# Reading a nanobody interface on ThiS

A proline, an unusual residue to find in a strand, sits in the middle of this binding site on the bacterial thiamine biosynthesis protein ThiS. Around it lie hydrophobic side chains, a strand bearing a lysine and a glutamate, and several loops.

Target sequence: MPTITVPLLLNGEKREIPAGTSIQGLLDMLRLPADRVAVECNRAIVRKEHWAETRIEAGWVLEIVTFVGGG

Starting nanobody: QVQLVESGGGVVQPGRSLRLSCAASGFVSSDDVDGWYRQAPGKQRELVAYIWLENSSTRYADSVKGRFTISRDNSKNTMYLQMNSLKPEDTAVYYCARIEFAPRTRKYWGQGTQVTVSS

Predicted starting complex, target first:
């Protein structure tokens, strides 16, 4: 499949990921457990039910917060 | 604050070349990205090429790699897309874009310029 990357900020760092990657796909690439993270996209929380359908676009600013410890 | 104007579109035969220009007015930050998108009738707009302003690194969609070249003339605040070996499937409206990062995403678009590749 032909692929271009898209530029984004992830937790304040410049990153490039394959075009068409969903938020769920990004979490999988980062090996982050879905039950232990919250995702903010362009200063708005994206609920887990929308992660698979939400395609990341060039210029997005993502904050991924990992919950650590007992819970 | 940033205005983008494309030019250079037209009707050409397959195998020919076109050079698109994107003149920007307004402030330029080294943290920005300039890019070209295209949208063919009935299709979603797709990113074709982009260039990081910080270090001039370039990226291309596989469909145009080796045929298209993105570049900038910083003294003119102008971005270019050299399109060689044009094919009918390159027919689209081409848009230039400036992507400003953080704290809030901003994307500025030009008005678009039509490129038509047909016999």
């Amino acid at each position: 499949m032909p692929t271009i990357t898209v530029p984004l900020l992830l937790n304040g760092e410049k990153r490039e990921i394959p075009a068409g990657t969903s938020i769920q796909g990004l979490l999988d690439m980062l090996r982050l457990p879905a039950d232990r993270v919250a995702v903010e996209c362009n200063r708005a929380i994206v609920r887990k039910e929308h992660w698979a359908e939400t395609r990341i676009e060039a210029g997005w600013v993502l904050e991924i917060v990992t919950f650590v410890g007992g819970g | 604050q940033v205005q983008l104007v494309e030019s250079g579109g037209g009707v050409v035969q397959p195998g020919r070349s076109l050079r698109l220009s994107c003149a920007a007015s307004g402030f330029v930050s080294s943290d920005d990205v300039d890019g070209w998108y295209r949208q063919a009738p009935g299709k979603q707009r797709e990113l074709v090429a982009y260039i990081w302003l910080e270090n001039s690194s370039t990226r291309y969609a596989d469909s145009v790699k080796g045929r298209f070249t993105i570049s900038r003339d910083n003294s003119k605040n102008t971005m270019y897309l050299q399109m060689n070996s044009l094919k009918p499937e390159d027919t689209a409206v081409y848009y230039c874009a400036r992507i400003e990062f953080a704290p809030r995403t901003r994307k500025y678009w030009g008005q678009g310029t039509q490129v038509t590749v047909s016999s």

All structures and binding changes here are computed, not measured, and reflect how a model judges each variant's predicted interface. Numbering is sequential along each chain and follows no antibody scheme. Target residues are always labelled as such, and all others belong to the nanobody.

At the start, V33, Y50, W52 and F101 surround that proline, target P7. Each variant is built on the best design so far, called the template, and compared with it.

## CDR3 and the aromatic residues

What happens when E100K reverses a charge in CDR3?

Result: The variant comes out ahead in the prediction and becomes the template. Neither glutamate nor lysine touches the target steadily, but Y50 gains packing on target V6, and F101 on target V61. The benefit may be indirect, perhaps through the way the loop settles.

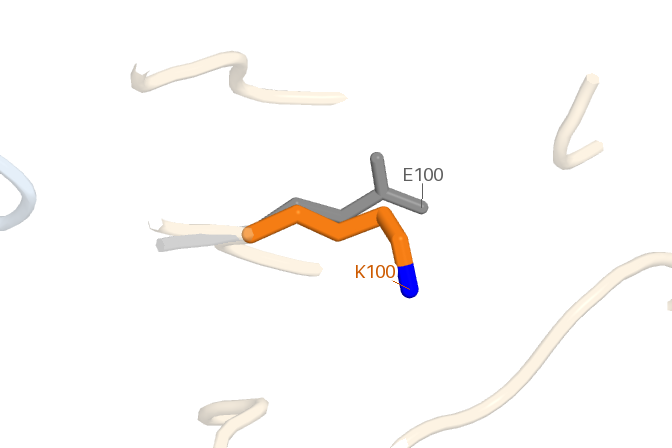
E100K, with the old side chain gray and the new one orange; target residues, blue in other close-ups, are too distant to be drawn. Throughout, dashed lines are the polar contacts of just the one model drawn; the discussion ignores those that don't recur across predictions.

How does F101V, a smaller hydrophobic side chain in CDR3, fare?

Result: Predicted binding is far weaker, so F101 stays. Its ring lies against target L8, L9, G59 and V61, spanning a strand and a loop. With valine, the model cannot place the nanobody reliably, which suggests that the short, branched side chain lacks the reach to cover this patch.

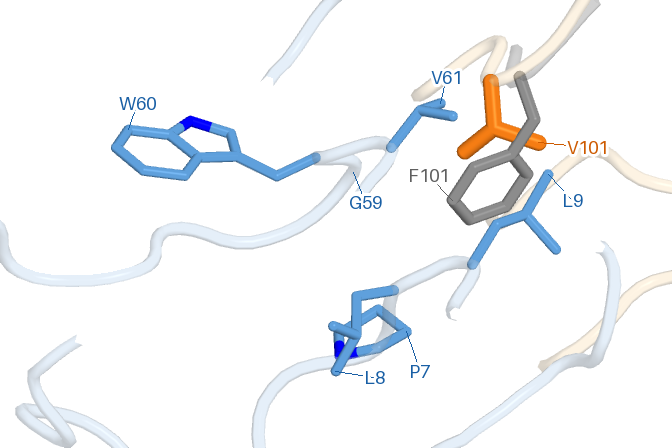
F101V beside target P7, L8, L9, G59, W60 and V61.

What does W52N do in CDR2?

Result: The modelled interface deteriorates sharply, and the template keeps W52. Tryptophan covers target P7, K14 and E16, and its flat face suits both a proline ring and the carbon stems of charged side chains. The asparagine variant has no dependable pose, probably because that broad surface is gone.

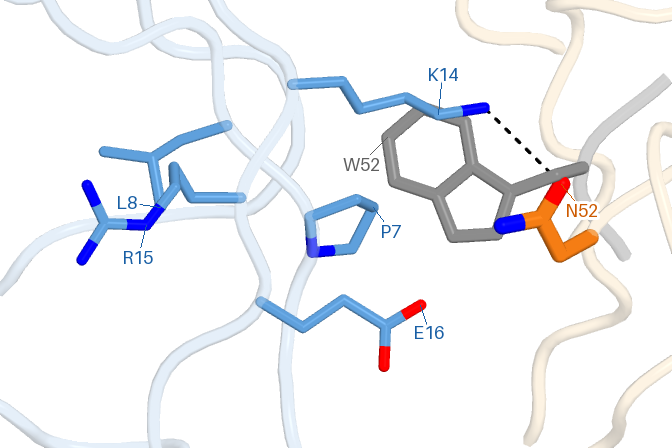
W52N with target P7, L8, K14, R15 and E16.

Does T105V, trading a hydroxyl for a methyl in CDR3, make a difference?

Result: Predicted binding is about the same, and T105 remains. Threonine rests on target N42 and hydrogen bonds to the backbone of target G59, whereas valine packs against target L9, G59 and V61. Other contacts shift in both directions, so the new packing may simply offset the lost bond.

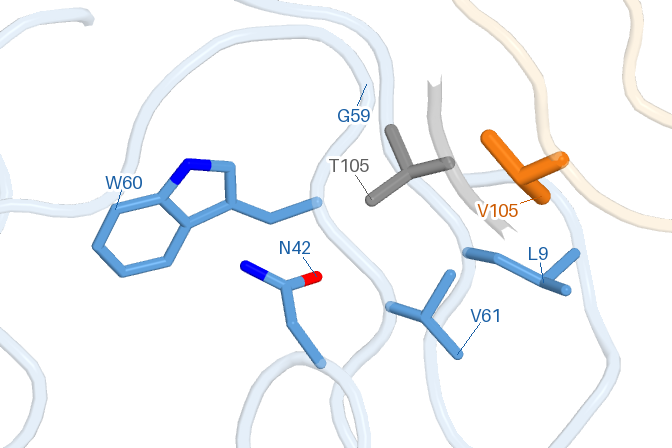
T105V among target L9, N42, G59, W60 and V61.

What about a polar amide in CDR3, with F101N?

Result: This variant falls far behind in the prediction and is dropped. No trustworthy pose emerges. Asparagine needs hydrogen bond partners when buried, so it is plausibly a poor match for the leucines and valine that the phenyl ring covers on the target.

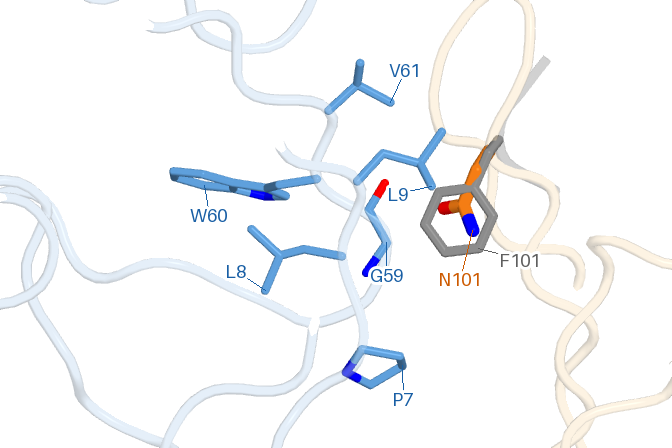
F101N laid onto the template's pose, near target P7, L8, L9, G59 and V61.

How do E54Q and R59I in CDR2 fare together with F101S?

Result: The combination is predicted to diminish binding greatly, leaving the template unchanged. It removes the charges that pair E54 with target K14 and R59 with target E16, along with the ring at 101, and the model finds no convincing arrangement. Losing F101 could be enough, given the single replacements, but the effects cannot be separated.

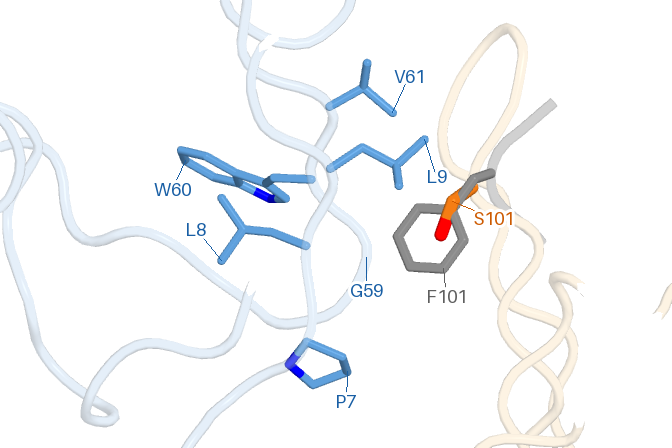
F101S laid onto the template's pose, facing target P7, L8, L9, G59 and V61.

What if W52R puts a long, positive side chain in CDR2?

Result: Predicted binding is much weaker, and W52 is retained. Its packing on target P7, K14 and E16 gives way to an uncertain pose. Arginine could in principle pair with target E16, but this outcome and that of asparagine both point to a need for the aromatic surface.

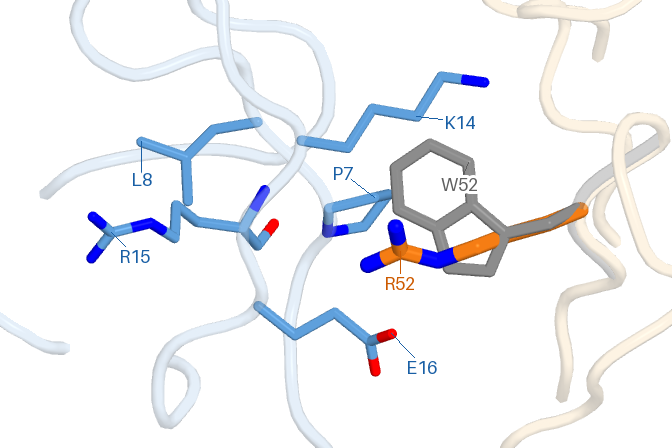
W52R laid onto the template's pose, with target P7, K14, R15 and E16.

## The edges of the site: CDR1 and CDR3

Does S30I, adding hydrophobic bulk to CDR1, change anything?

Result: The variant finishes about level in the prediction and is not carried forward. Serine and isoleucine each only graze target K14, so the larger side chain seems to have little to bury itself against.

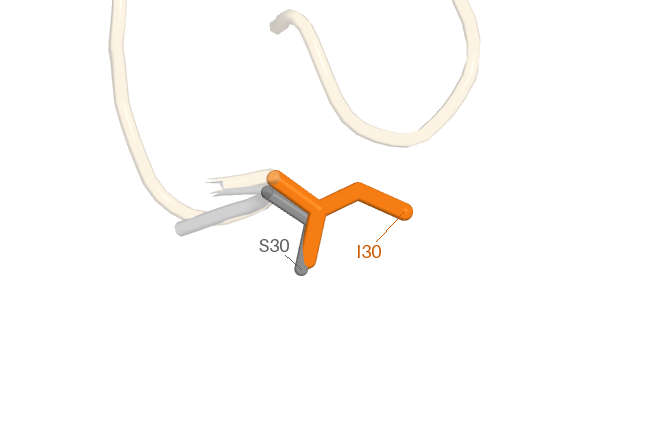
S30I, with no target residue near enough to be drawn.

What follows when R104Y exchanges a CDR3 charge for a ring?

Result: The modelled interface is neither clearly better nor worse, so R104 stays. Arginine sits near the like charge of target R43, while tyrosine packs against that residue. This looks favorable on paper, and the contacts do not explain why it brings no gain.

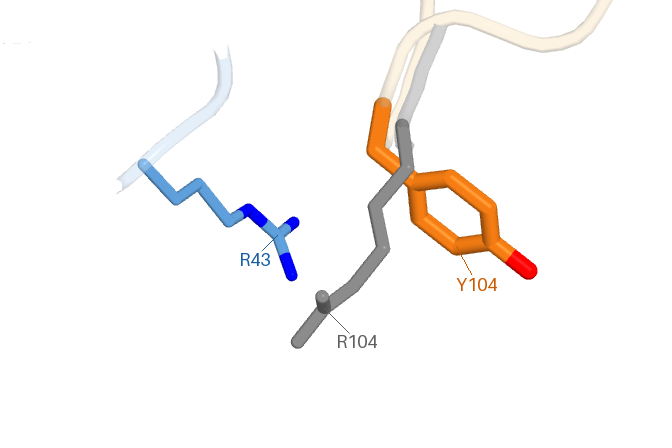
R104Y next to target R43.

How does D31E in CDR1 combine with P103D and K107L in CDR3?

Result: The modelled interface improves, and all three replacements enter the template. E31 preserves the salt bridge to target K14. Position 103 loses its backbone hydrogen bond to target R43, and L107 only brushes target A58, where lysine offers packing and a hydrogen bond.

Nearby, T105 gives up its bond to the backbone of target G59, while R106 gains a hydrogen bond and packing with target N42. A rearranged CDR3 may account for the gain, but no single replacement can take the credit.

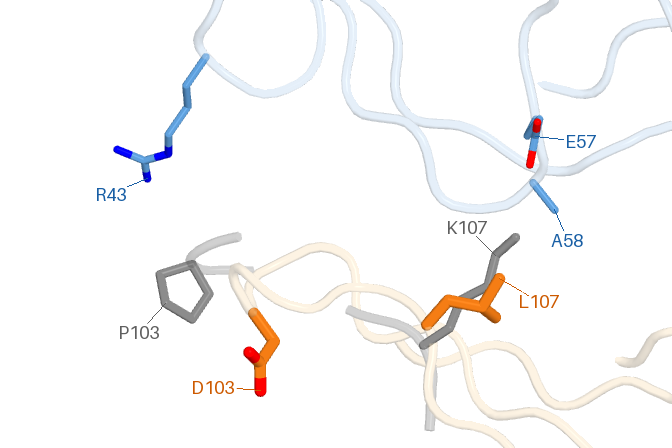
K107L and P103D with target R43, E57 and A58.

What is the effect of removing a CDR1 charge with E31M?

Result: The replacement is predicted to boost binding and joins the template. Methionine makes no lasting contact, but neighboring D32 takes over the salt bridge to target K14. Y50 also gains a hydrogen bond to the backbone of target T5 while losing packing on target E16. The advantage probably lies in these shifts, with a charge partner still available to the target's lysine.

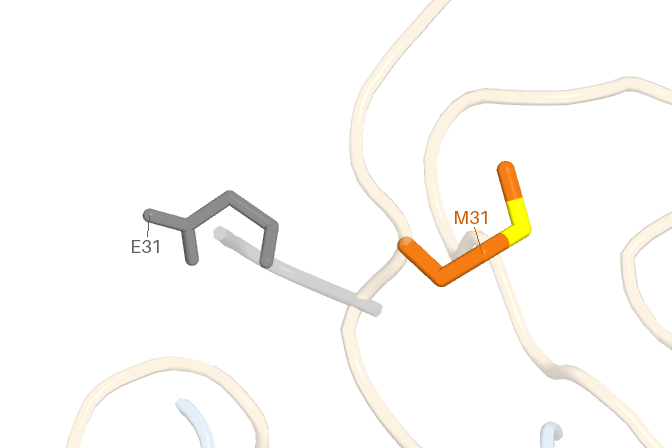
E31M, with the old binder laid onto the new pose and no target residue close enough to be drawn.

And V33I, one extra carbon in CDR1?

Result: It comes out behind in the prediction, so V33 stays. Both side chains rest on target P7, but with isoleucine, Y50 loses its packing on target V6. The added bulk may disturb a close fit around the proline.

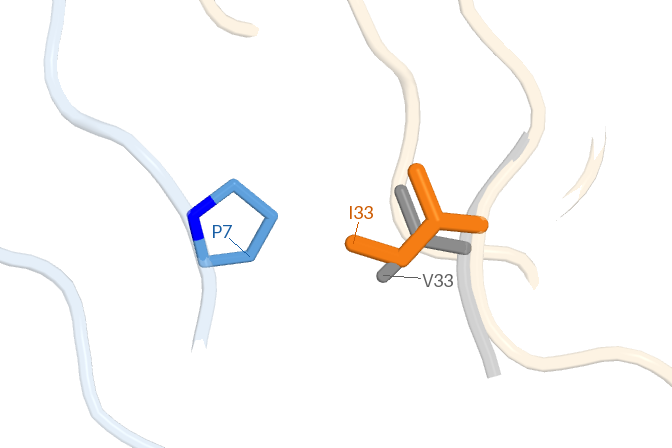
V33I against target P7.

Where does D103S, a small neutral residue in CDR3, leave the design?

Result: Predicted binding is far weaker, and the template keeps D103. Aspartate only skims target R43, and serine only skims target R43 and V61. Elsewhere, R106 loses packing on target N42 and its bond to the backbone of target G59, while T105 gains hydrogen bonds to both. F101 trades target V61 for target K14.

Aspartate may help position the loop in this template, although earlier templates manage with proline. The direct contacts do not explain so large a drop.

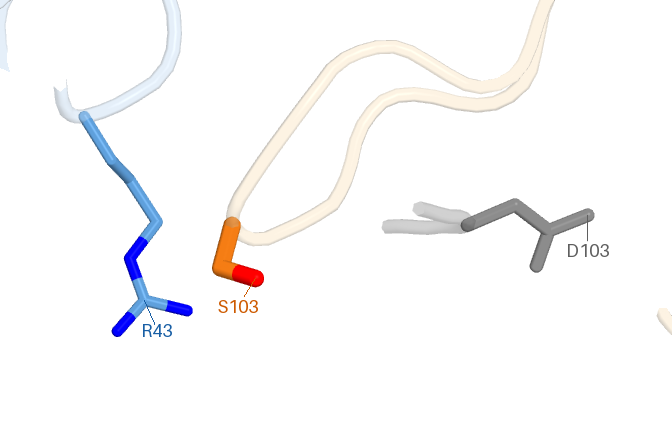
D103S near target R43, with the old binder laid onto the new pose.

## Along the target's first strand and nearby loops

How does the larger ring of Y50W fare in CDR2?

Result: The modelled interface deteriorates, and Y50 is kept. Tyrosine lies along target I4, T5, V6 and P7 and hydrogen bonds to target T5 and E16. Tryptophan keeps much of the packing and the bond to the backbone of target T5, and it leans on target E16. However, it loses target V6 and the side-chain hydrogen bonds, suggesting that extra ring area does not make up for tyrosine's hydroxyl and fit.

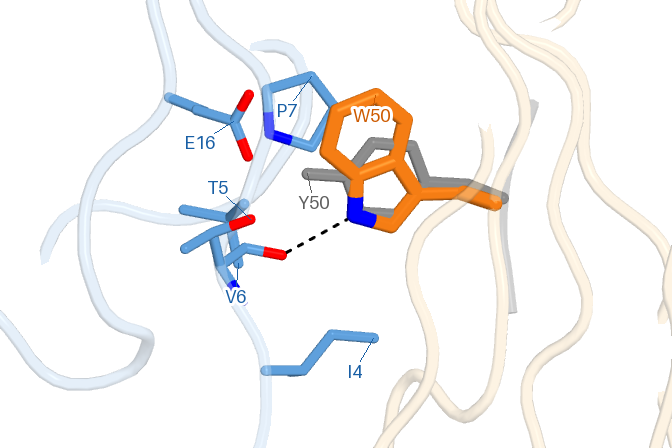
Y50W alongside target I4, T5, V6, P7 and E16.

What does R106Y do in CDR3?

Result: It is predicted to diminish binding sharply and is set aside. Although close to the positive charge of target R43, arginine packs against target N42 and hydrogen bonds to both that residue and the backbone of target G59. Tyrosine holds no steady contact, and F101 loses target V61. Arginine's reach and hydrogen bond donors appear to secure CDR3 across these target loops.

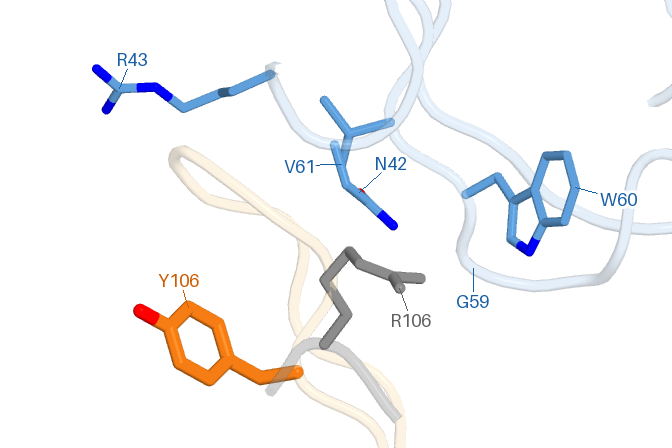
R106Y with target N42, R43, G59, W60 and V61.

What about tryptophan at the same position, R106W?

Result: Predicted binding is weaker, so R106 stays again. Tryptophan also forfeits arginine's contacts, and F101 again loses target V61. This time D103 gains packing and a salt bridge with target R43, and R104 settles against target N42, which may be why the loss is milder than with tyrosine.

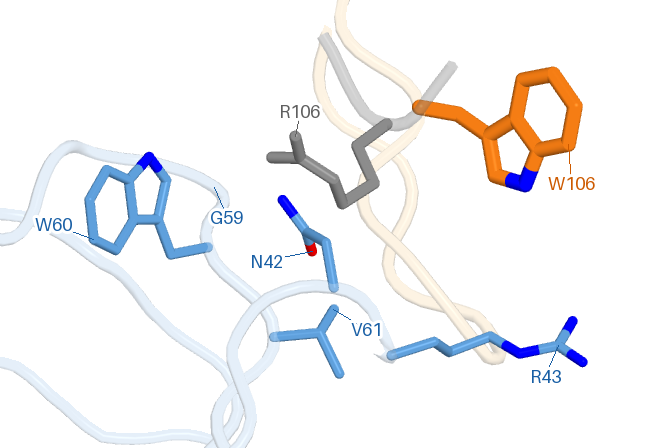
R106W near target N42, R43, G59, W60 and V61.

What comes of combining R59K in CDR2 with F101Y and L107F in CDR3?

Result: The variant lands far behind in the prediction and is discarded. In the template, R59 pairs with target E16, F101 covers the hydrophobic patch, and L107 hardly reaches target A58. Each replacement looks conservative, yet together they leave no reliable pose. A buried hydroxyl at 101 is one possible cause, but the shorter lysine or bulkier phenylalanine could also contribute.

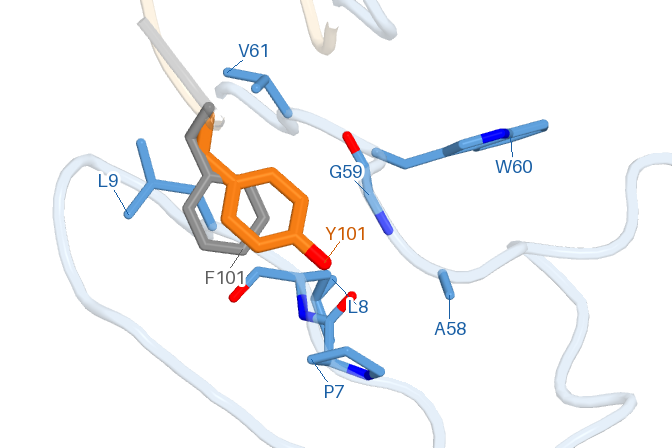
F101Y laid onto the template's pose, among target P7, L8, L9, A58, G59 and V61.

How does the design respond to Y50A, F101W and R106G together?

Result: The modelled interface deteriorates severely, and the template stands. The model cannot settle on a binding position. Alanine removes the ring lying along target I4 to P7, glycine removes the side chain reaching target N42, and tryptophan enlarges the ring over target L8, L9 and V61. With so much altered, the effect of F101W alone remains unknown.

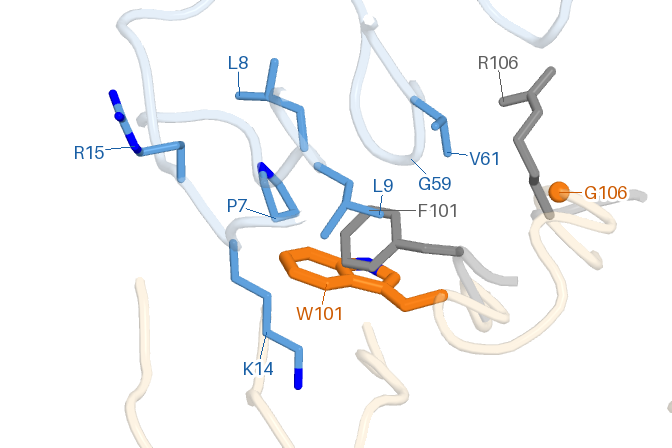
F101W and R106G laid onto the template's pose, with target P7, L8, L9, K14, G59 and V61.

What happens when Y50S keeps a hydroxyl but removes the ring?

Result: Predicted binding is much weaker, so Y50 remains. The serine variant has no credible pose. Serine is presumably too short to cover target I4 to P7 or to place its hydroxyl near target T5 and E16. Together with Y50W, this suggests that both the ring and the position of the hydroxyl matter.

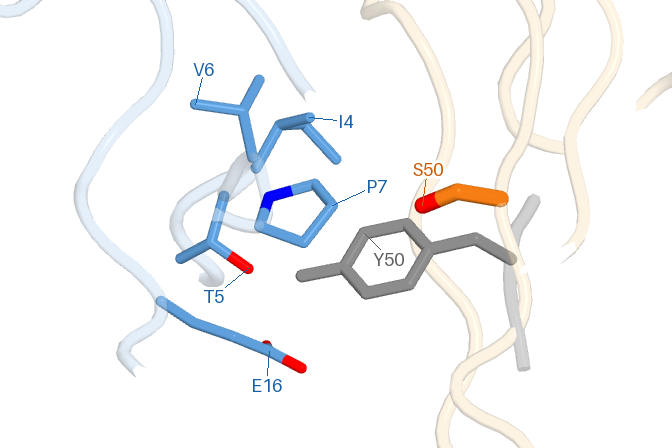
Y50S laid onto the template's pose, beside target I4, T5, V6, P7 and E16.

## The whole interface

The best design overall is the template formed by E31M. Relative to the start, it carries D31M, E100K, P103D and K107L. Its predicted binding is far stronger, and its interface is modelled with confidence.

Final nanobody: QVQLVESGGGVVQPGRSLRLSCAASGFVSSMDVDGWYRQAPGKQRELVAYIWLENSSTRYADSVKGRFTISRDNSKNTMYLQMNSLKPEDTAVYYCARIKFADRTRLYWGQGTQVTVSS

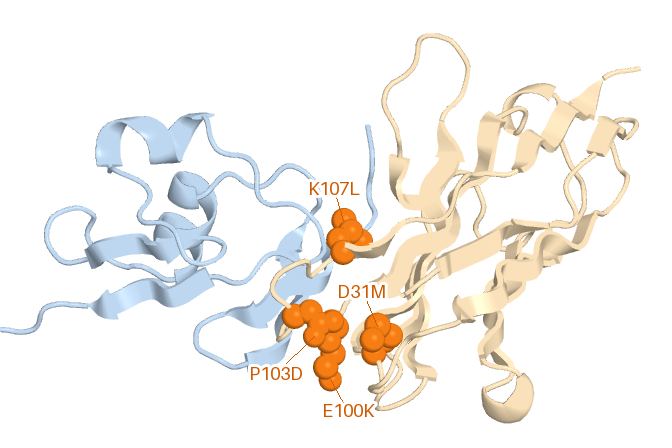
The final complex, with the target pale blue, the nanobody pale orange and the side chains that differ from the start as orange spheres.

What does ThiS want from a binder? The predictions favor an aromatic core around target P7: tyrosine at 50 for packing and hydrogen bonds, tryptophan at 52 across target K14 and E16, and phenylalanine at 101 over target L8, L9 and V61. Beside them, valine suits position 33 better than isoleucine.

Around that core, the favored design pairs D32 and E54 with target K14, and R59 with target E16, though no variant tests those residues individually. In CDR3, the predictions prefer arginine at 106 to reach target N42 and G59, aspartate over serine at 103, and lysine over glutamate at 100.

They argue against small or non-aromatic side chains in the core, extra bulk at 33 or 50, and aromatic rings at 106. Positions 30, 104 and 105 tolerate the replacements tried, but little contact does not guarantee freedom: changes at 31, 100 and 103 all shift predicted binding even though the new side chains scarcely meet the target.